A nanobody against a putative phage endonuclease

The target, a putative endonuclease from an unclassified Caudoviricetes phage, or possibly one domain of it, had this sequence: MKNPYRAIRRDGFPSIKHSHRAKKLKSLEKQGVISNLEFEKPFKLIVNDVLICRYYADFCYTYNGKDIVEDVKGMVSPVYLLKKKLMLGCLGIAIREV

The binder, a nanobody numbered here sequentially along its chain, began as: QVQLQESGGGLVQAGGSLRLSCAASGTIISINLMGWYRQAPGKEREFVATINVGGSTNYADSVKGRFTISRDNAKNTVYLQMNSLKPEDTAVYYCAVFAEARSLDELFHAYWGQGTQVTVSS

Predicted complex (target, then binder):
Amino acid sequence: MKNPYRAIRRDGFPSIKHSHRAKKLKSLEKQGVISNLEFEKPFKLIVNDVLICRYYADFCYTYNGKDIVEDVKGMVSPVYLLKKKLMLGCLGIAIREV
Amino acid sequence: QVQLQESGGGLVQAGGSLRLSCAASGTIISINLMGWYRQAPGKEREFVATINVGGSTNYADSVKGRFTISRDNAKNTVYLQMNSLKPEDTAVYYCAVFAEARSLDELFHAYWGQGTQVTVSS
């Protein structure tokens, strides 16, 4: 999907916590504190050339020269915990949970 | 736990220059990002410029080419060289420091100066 923002908006009920975080991050980008803000960025989780799954990060941005992948804490599912481990194991990315 | 000391504001004619300084002092912290913001009467505070520890800069469109931000990491001091000043640059200028977060829930902890007045006469 080329525009994940449409998918989020069509899901009906984004969490209040997600909405508040998005507004804060947009404000920080306007204030020059972060850059390269993206929503619902996909990450392919591949092991030995097999696509296991995709992780859709709530937010990605750059702060102080470092790229940050953020997920808004909600109900913690077994699938999310697996994807979190795969993000670290496959891509070296530690997800910032907010 | 961090104090910011701003200096260099004042009255200047249009087309002139000013150089603002802001030194951060206080308890031991890791300062990641430093910046300048401004607020004109009746308006919201707006972004002017930021600089990270590695020297990478970001500027508001309204000041690009006229203002230059720099920092001295050894002194924890940030500077704003303001050239070709215009009356619309008249504002209180605030220094900001974005330091290592105090908790896992925060990306950073922000400290703000008291502000210094810059007035550009036509």

The site on the target comprised helix residues L28, K30 and Q31, the loop of G32, V33 and I34, strand residues Y61, Y63, I68 and R96, and another loop carrying N64 and G65. In the starting complex, the binder's CDR3 loop lay against target L28, V33, Y61, Y63 and R96, while CDR1 met V33, Y63 and N64. CDR2 reached target G32 and N64, and the binder's framework residues Y37 and F47 rested on Q31.

All structures and binding outcomes described here came from a model, and none was measured. Each step made a mutation in the working design, the best so far, and was judged against it.

The first step changed G to D at position 54, in CDR2, where the glycine had no lasting contact with the target. Predicted binding was weaker, and the model could not place the variant with confidence. No lost contact explained this, though glycine permits backbone angles that the loop may have needed.

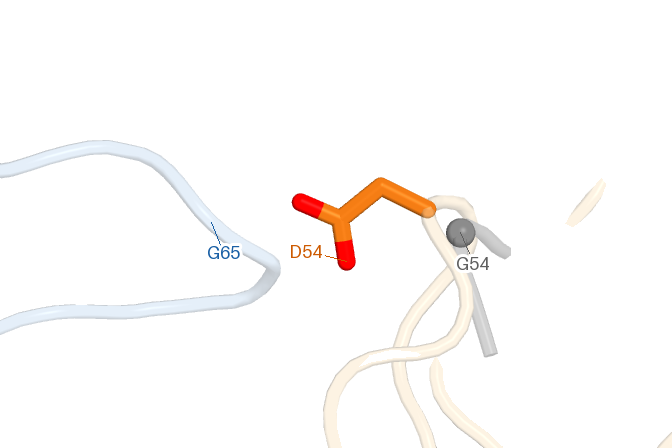
G to D at binder position 54 near target G65, with old side chains gray, new ones orange and target residues blue in the close-ups. Dashes in these pictures mark polar contacts in a single prediction; the description keeps to bonds found in a majority of the models.

Binder L107, in CDR3, lay against target Y61, Y63 and R96. The mutation L to N at position 107 was predicted to impair binding and left the pose uncertain. Asparagine is close to leucine in size, but its polar amide was probably a poor partner for the two tyrosine rings.

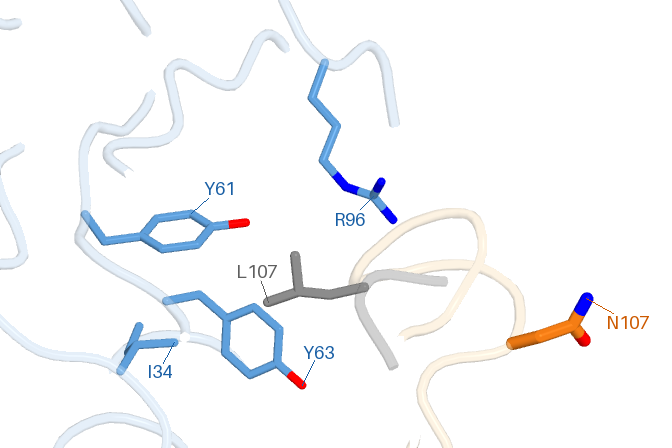
L to N at position 107, overlaid on the earlier pose, with target I34, Y61, Y63 and R96.

Next came F to L at position 108, replacing a CDR3 ring that touched target L28, V33 and Y63. The calculation disfavored it and found no reliable docking. Leucine is also hydrophobic, so the size or flat shape of phenylalanine may have mattered in spanning those three residues.

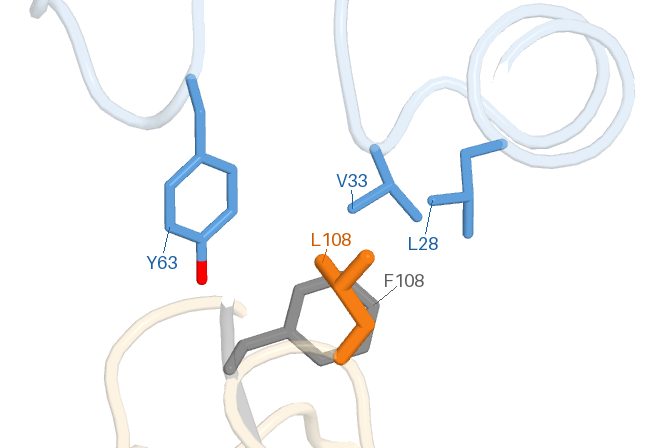
F to L at position 108, with target L28, V33 and Y63.

Another CDR3 phenylalanine, resting on target V33, underwent the same exchange, F to L at position 98. The variant ranked worse, and its placement was doubtful. The smaller side chain may have fallen short of the valine, or given less support to the base of the loop.

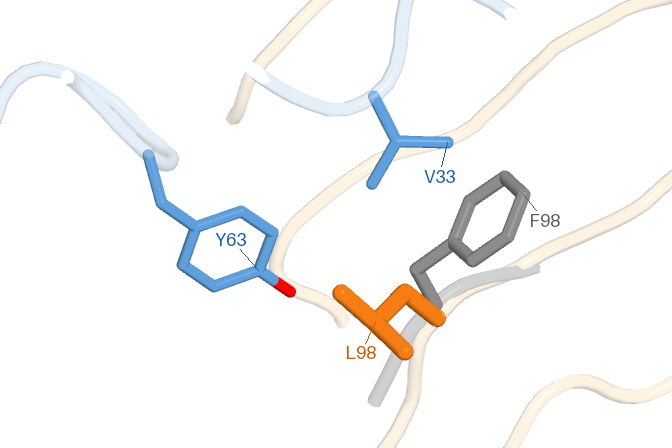
F to L at position 98, overlaid on the earlier pose, with target V33 and Y63.

The ring on target V33 was then exchanged for an acid, F to D at position 98. This design was less likely to bind, by the model, and had no dependable pose. A carboxylate is costly to strip of water, and a valine side chain could presumably offer nothing in return.

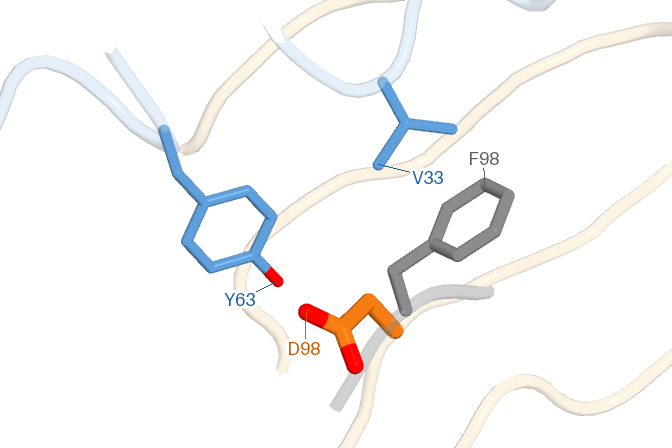
F to D at position 98, overlaid on the earlier pose, with target V33 and Y63.

With L to I at position 107, the leucine against target Y61, Y63 and R96 became its isomer. Predicted binding weakened, and no clear arrangement emerged. Isoleucine branches nearer the backbone while remaining hydrophobic, which suggested that shape counted here.

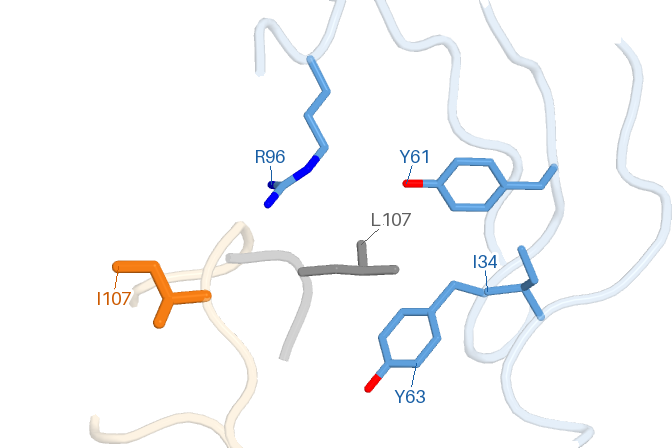
L to I at position 107, overlaid on the earlier pose, with target I34, Y61, Y63 and R96.

The mutation F to P at position 108 replaced the side chain that bridged target L28, V33 and Y63. It was predicted to impair binding, and the complex was poorly defined. Proline has little reach and restricts the backbone, so both the packing and the course of CDR3 may have suffered.

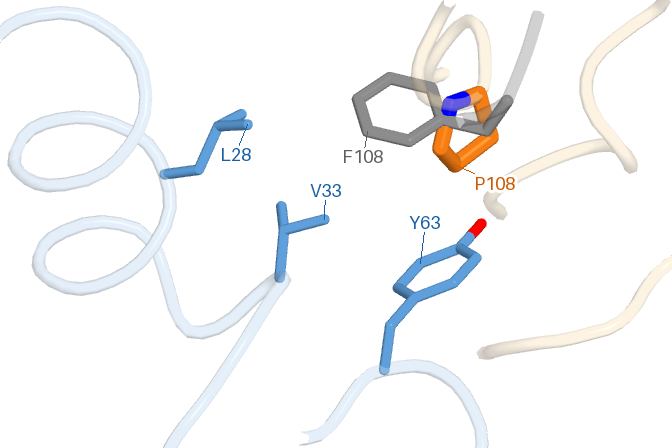
F to P at position 108, with target L28, V33 and Y63.

L to F at position 107 offered an aromatic ring in place of the leucine beside target Y61, Y63 and R96. The result ranked worse, with no trustworthy pose. Rings often pack well against tyrosine, but this one may have been too broad for the space.

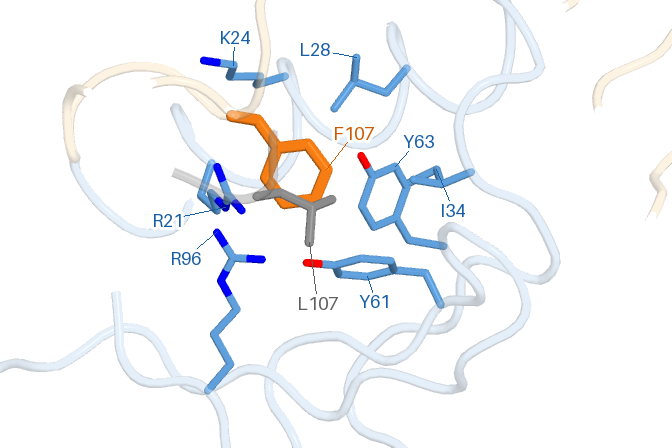
L to F at position 107, with target residues including Y61, Y63 and R96.

In CDR1, the step L to Y at position 33 altered a residue that touched target V33. The calculation disfavored the tyrosine and did not settle on a binding geometry. A longer, hydroxyl-tipped ring may have crowded a spot that suited a compact nonpolar group.

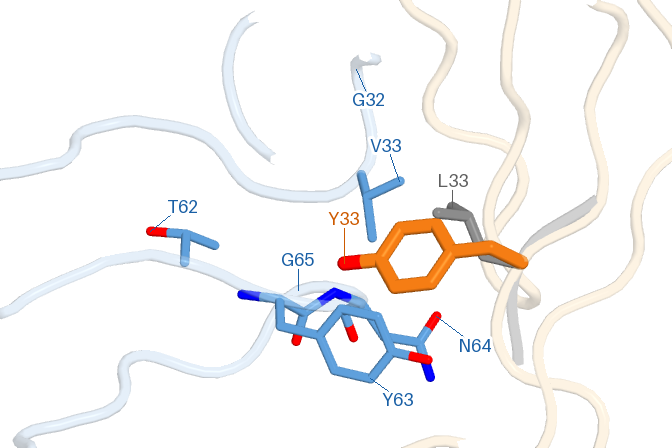
L to Y at position 33, overlaid on the earlier pose, with target residues including V33, Y63 and N64.

The contact with target L28, V33 and Y63 was varied again by F to I at position 108. By the model, binding became less likely and the orientation unclear. As with leucine, a branched aliphatic group seemed unable to stand in for the broad aromatic face.

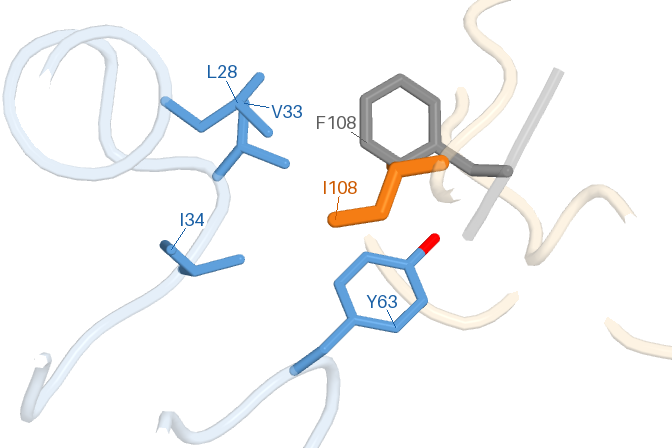
F to I at position 108, with target L28, V33, I34 and Y63.

L to P at position 107 followed, at the residue leaning on target Y61, Y63 and R96. Predicted binding was weaker, and the docking was unresolved. Proline probably lacked leucine's reach, and it may also have bent the backbone beside binder E106, which hydrogen-bonded to target R96.

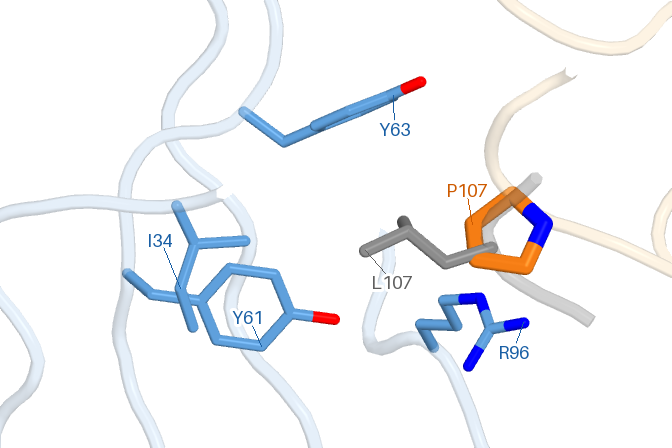
L to P at position 107, with target I34, Y61, Y63 and R96.

Binder N32, in CDR1, sat against target Y63 and N64 and formed a hydrogen bond with the latter. Lengthening it, N to Q at position 32, was predicted to impair binding, and the pose became unreliable. Hydrogen bonds are sensitive to distance and angle, and the extra methylene may have put the amide out of register.

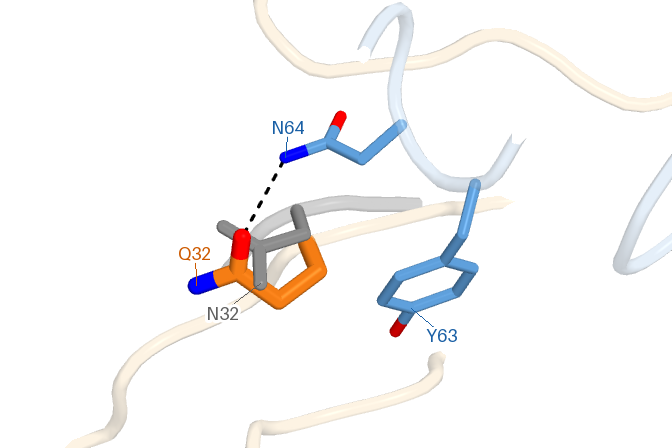
N to Q at position 32, with target Y63 and N64.

F to T at position 108 put a small hydroxyl-bearing residue where the ring had met target L28, V33 and Y63. It ranked worse and could not be positioned with any assurance. Threonine presumably covered too little of this largely nonpolar patch, a shortfall in keeping with the earlier replacements there.

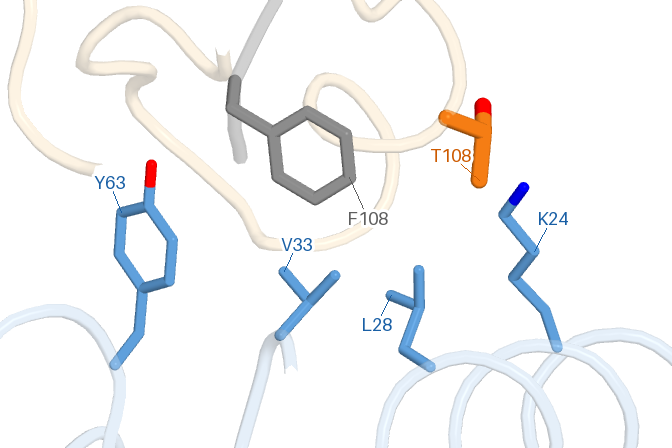
F to T at position 108, overlaid on the earlier pose, with target K24, L28, V33 and Y63.

In CDR2, V to S at position 53 changed a residue that only grazed target N64. Predicted binding was far stronger, and this variant became the working design. Binder S53 formed hydrogen bonds to target N64 through both its backbone and its side chain. Nearby, binder N32 gained a hydrogen bond to target Y63, and binder L33 came to rest on that ring. The small hydroxyl likely gave the target's amide a partner that valine could not, and may have let CDR1 settle closer.

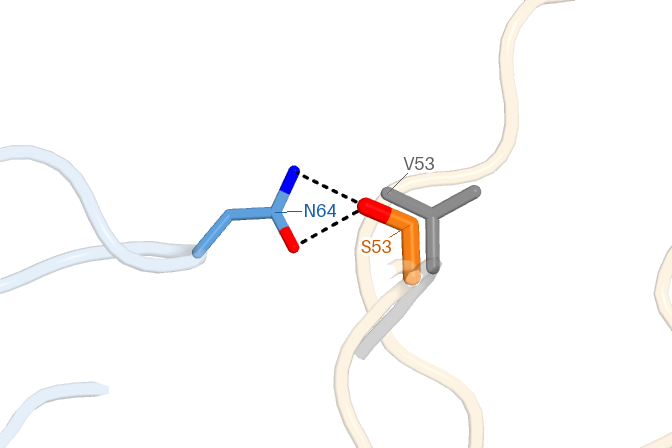
V to S at position 53, with target N64.

The mutation N to P at position 58 involved another CDR2 residue, one that just brushed target G32. The calculation strongly disfavored it and yielded no convincing complex. So faint a contact hardly explained the effect. Proline lacks a backbone NH and may have disturbed the strand that follows the CDR2 turn.

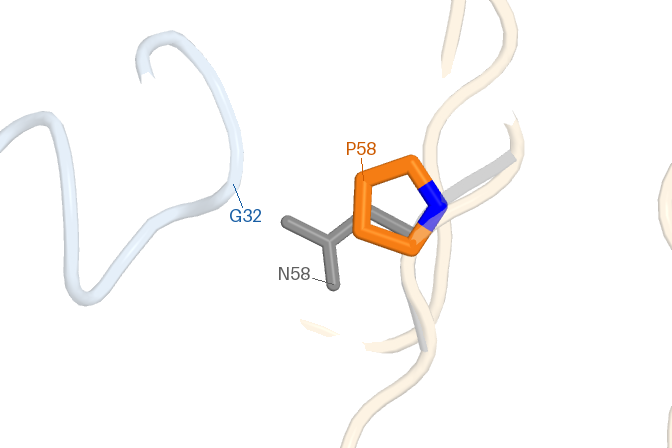
N to P at position 58, overlaid on the earlier pose, with target G32.

F to P at position 98 returned to the ring lying on target V33. The design was much less likely to bind, by the model, and its pose was indeterminate. Like leucine and aspartate, proline probably failed to fill the ring's place, and it may also have strained the start of CDR3.

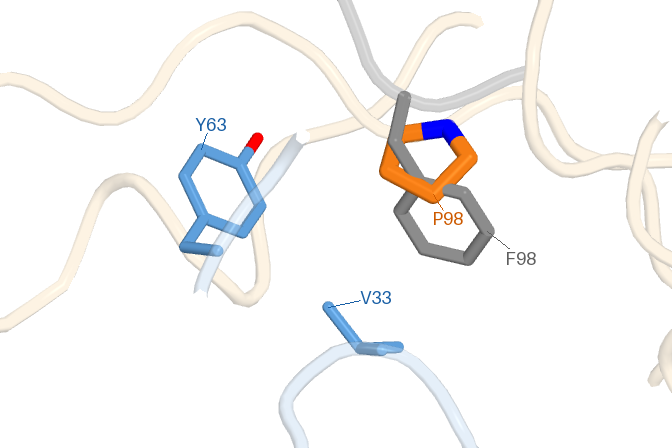
F to P at position 98, with target V33 and Y63.

Farther along CDR3, binder L104 made a backbone hydrogen bond to target R96. The mutation L to P at position 104 was predicted to improve binding, and it joined S53 in the working design. The hydrogen bond persisted and no contact was added, so the contacts did not account for the gain. Proline keeps the carbonyl that can accept a bond from arginine, and it may have stiffened the loop in a suitable shape.

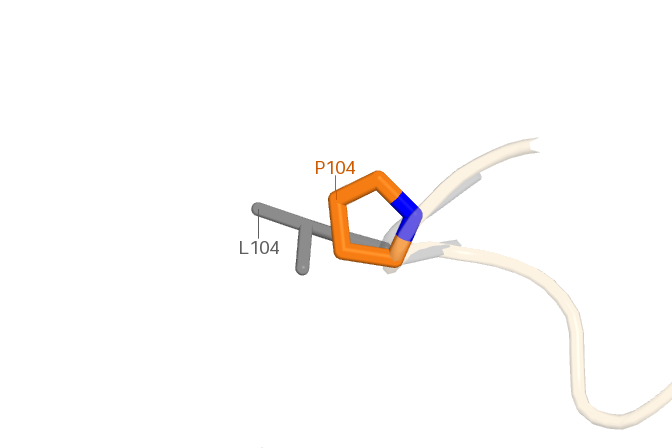
L to P at position 104, with no target residue near enough to be drawn.

Its neighbor, binder D105, also bonded to target R96 through the backbone. With D to E at position 105, the design ranked far worse. That bond survived, but binder N32 lost its hydrogen bond and packing with target Y63, and binder L33 left the ring too. Meanwhile, binder Y37 and T50 formed new hydrogen bonds to target Q31, the latter to its backbone, and binder N58 moved against it. The longer acid may have reshaped CDR3 and tipped the nanobody toward Q31, a gain that apparently did not repay the loss at Y63.

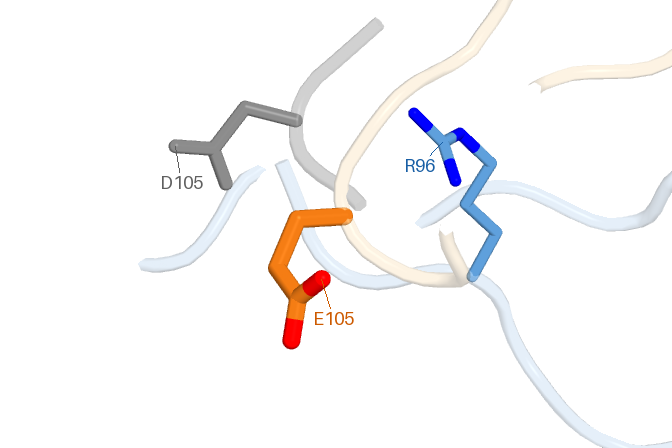
D to E at position 105, with target R96.

The best design overall carried V to S at position 53 and L to P at position 104. It ranked far better than the start, although confidence in its predicted interface was only moderate. Its sequence was: QVQLQESGGGLVQAGGSLRLSCAASGTIISINLMGWYRQAPGKEREFVATINSGGSTNYADSVKGRFTISRDNAKNTVYLQMNSLKPEDTAVYYCAVFAEARSPDELFHAYWGQGTQVTVSS

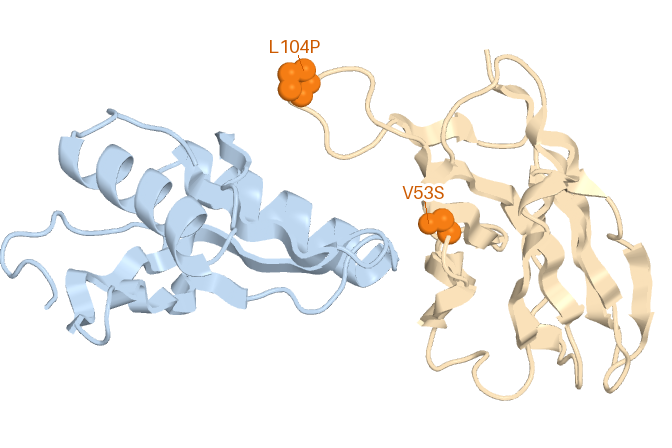
The whole final complex, with the target pale blue, the binder pale orange and the mutated side chains as orange spheres.

The predictions favored a closely fitted nonpolar center. Binder F108 spanned target L28, V33 and Y63, binder F98 covered V33, and binder L107 lay on Y61 and Y63. Positions 98 and 108 appeared to need a large ring, and position 107 the particular shape of leucine, since every alternative tried was disfavored. Leucine was also preferred to tyrosine at binder position 33, against target V33, Y63 and N64.

Around that center, the calculation favored short polar side chains facing the target's polar groups: binder S53 at target N64, and binder N32 at both Y63 and N64. Binder Y37 and T50, never varied, held the target backbone at Q31 and G32. Target R96 was met by the backbone of binder positions 104 to 106, with proline preferred at 104 and aspartate at 105. The changes to avoid, by the model, were longer side chains at binder positions 32 and 105, aspartate for G54, proline at 58, 98, 107 or 108, and any shift that gave up CDR1's hold on target Y63.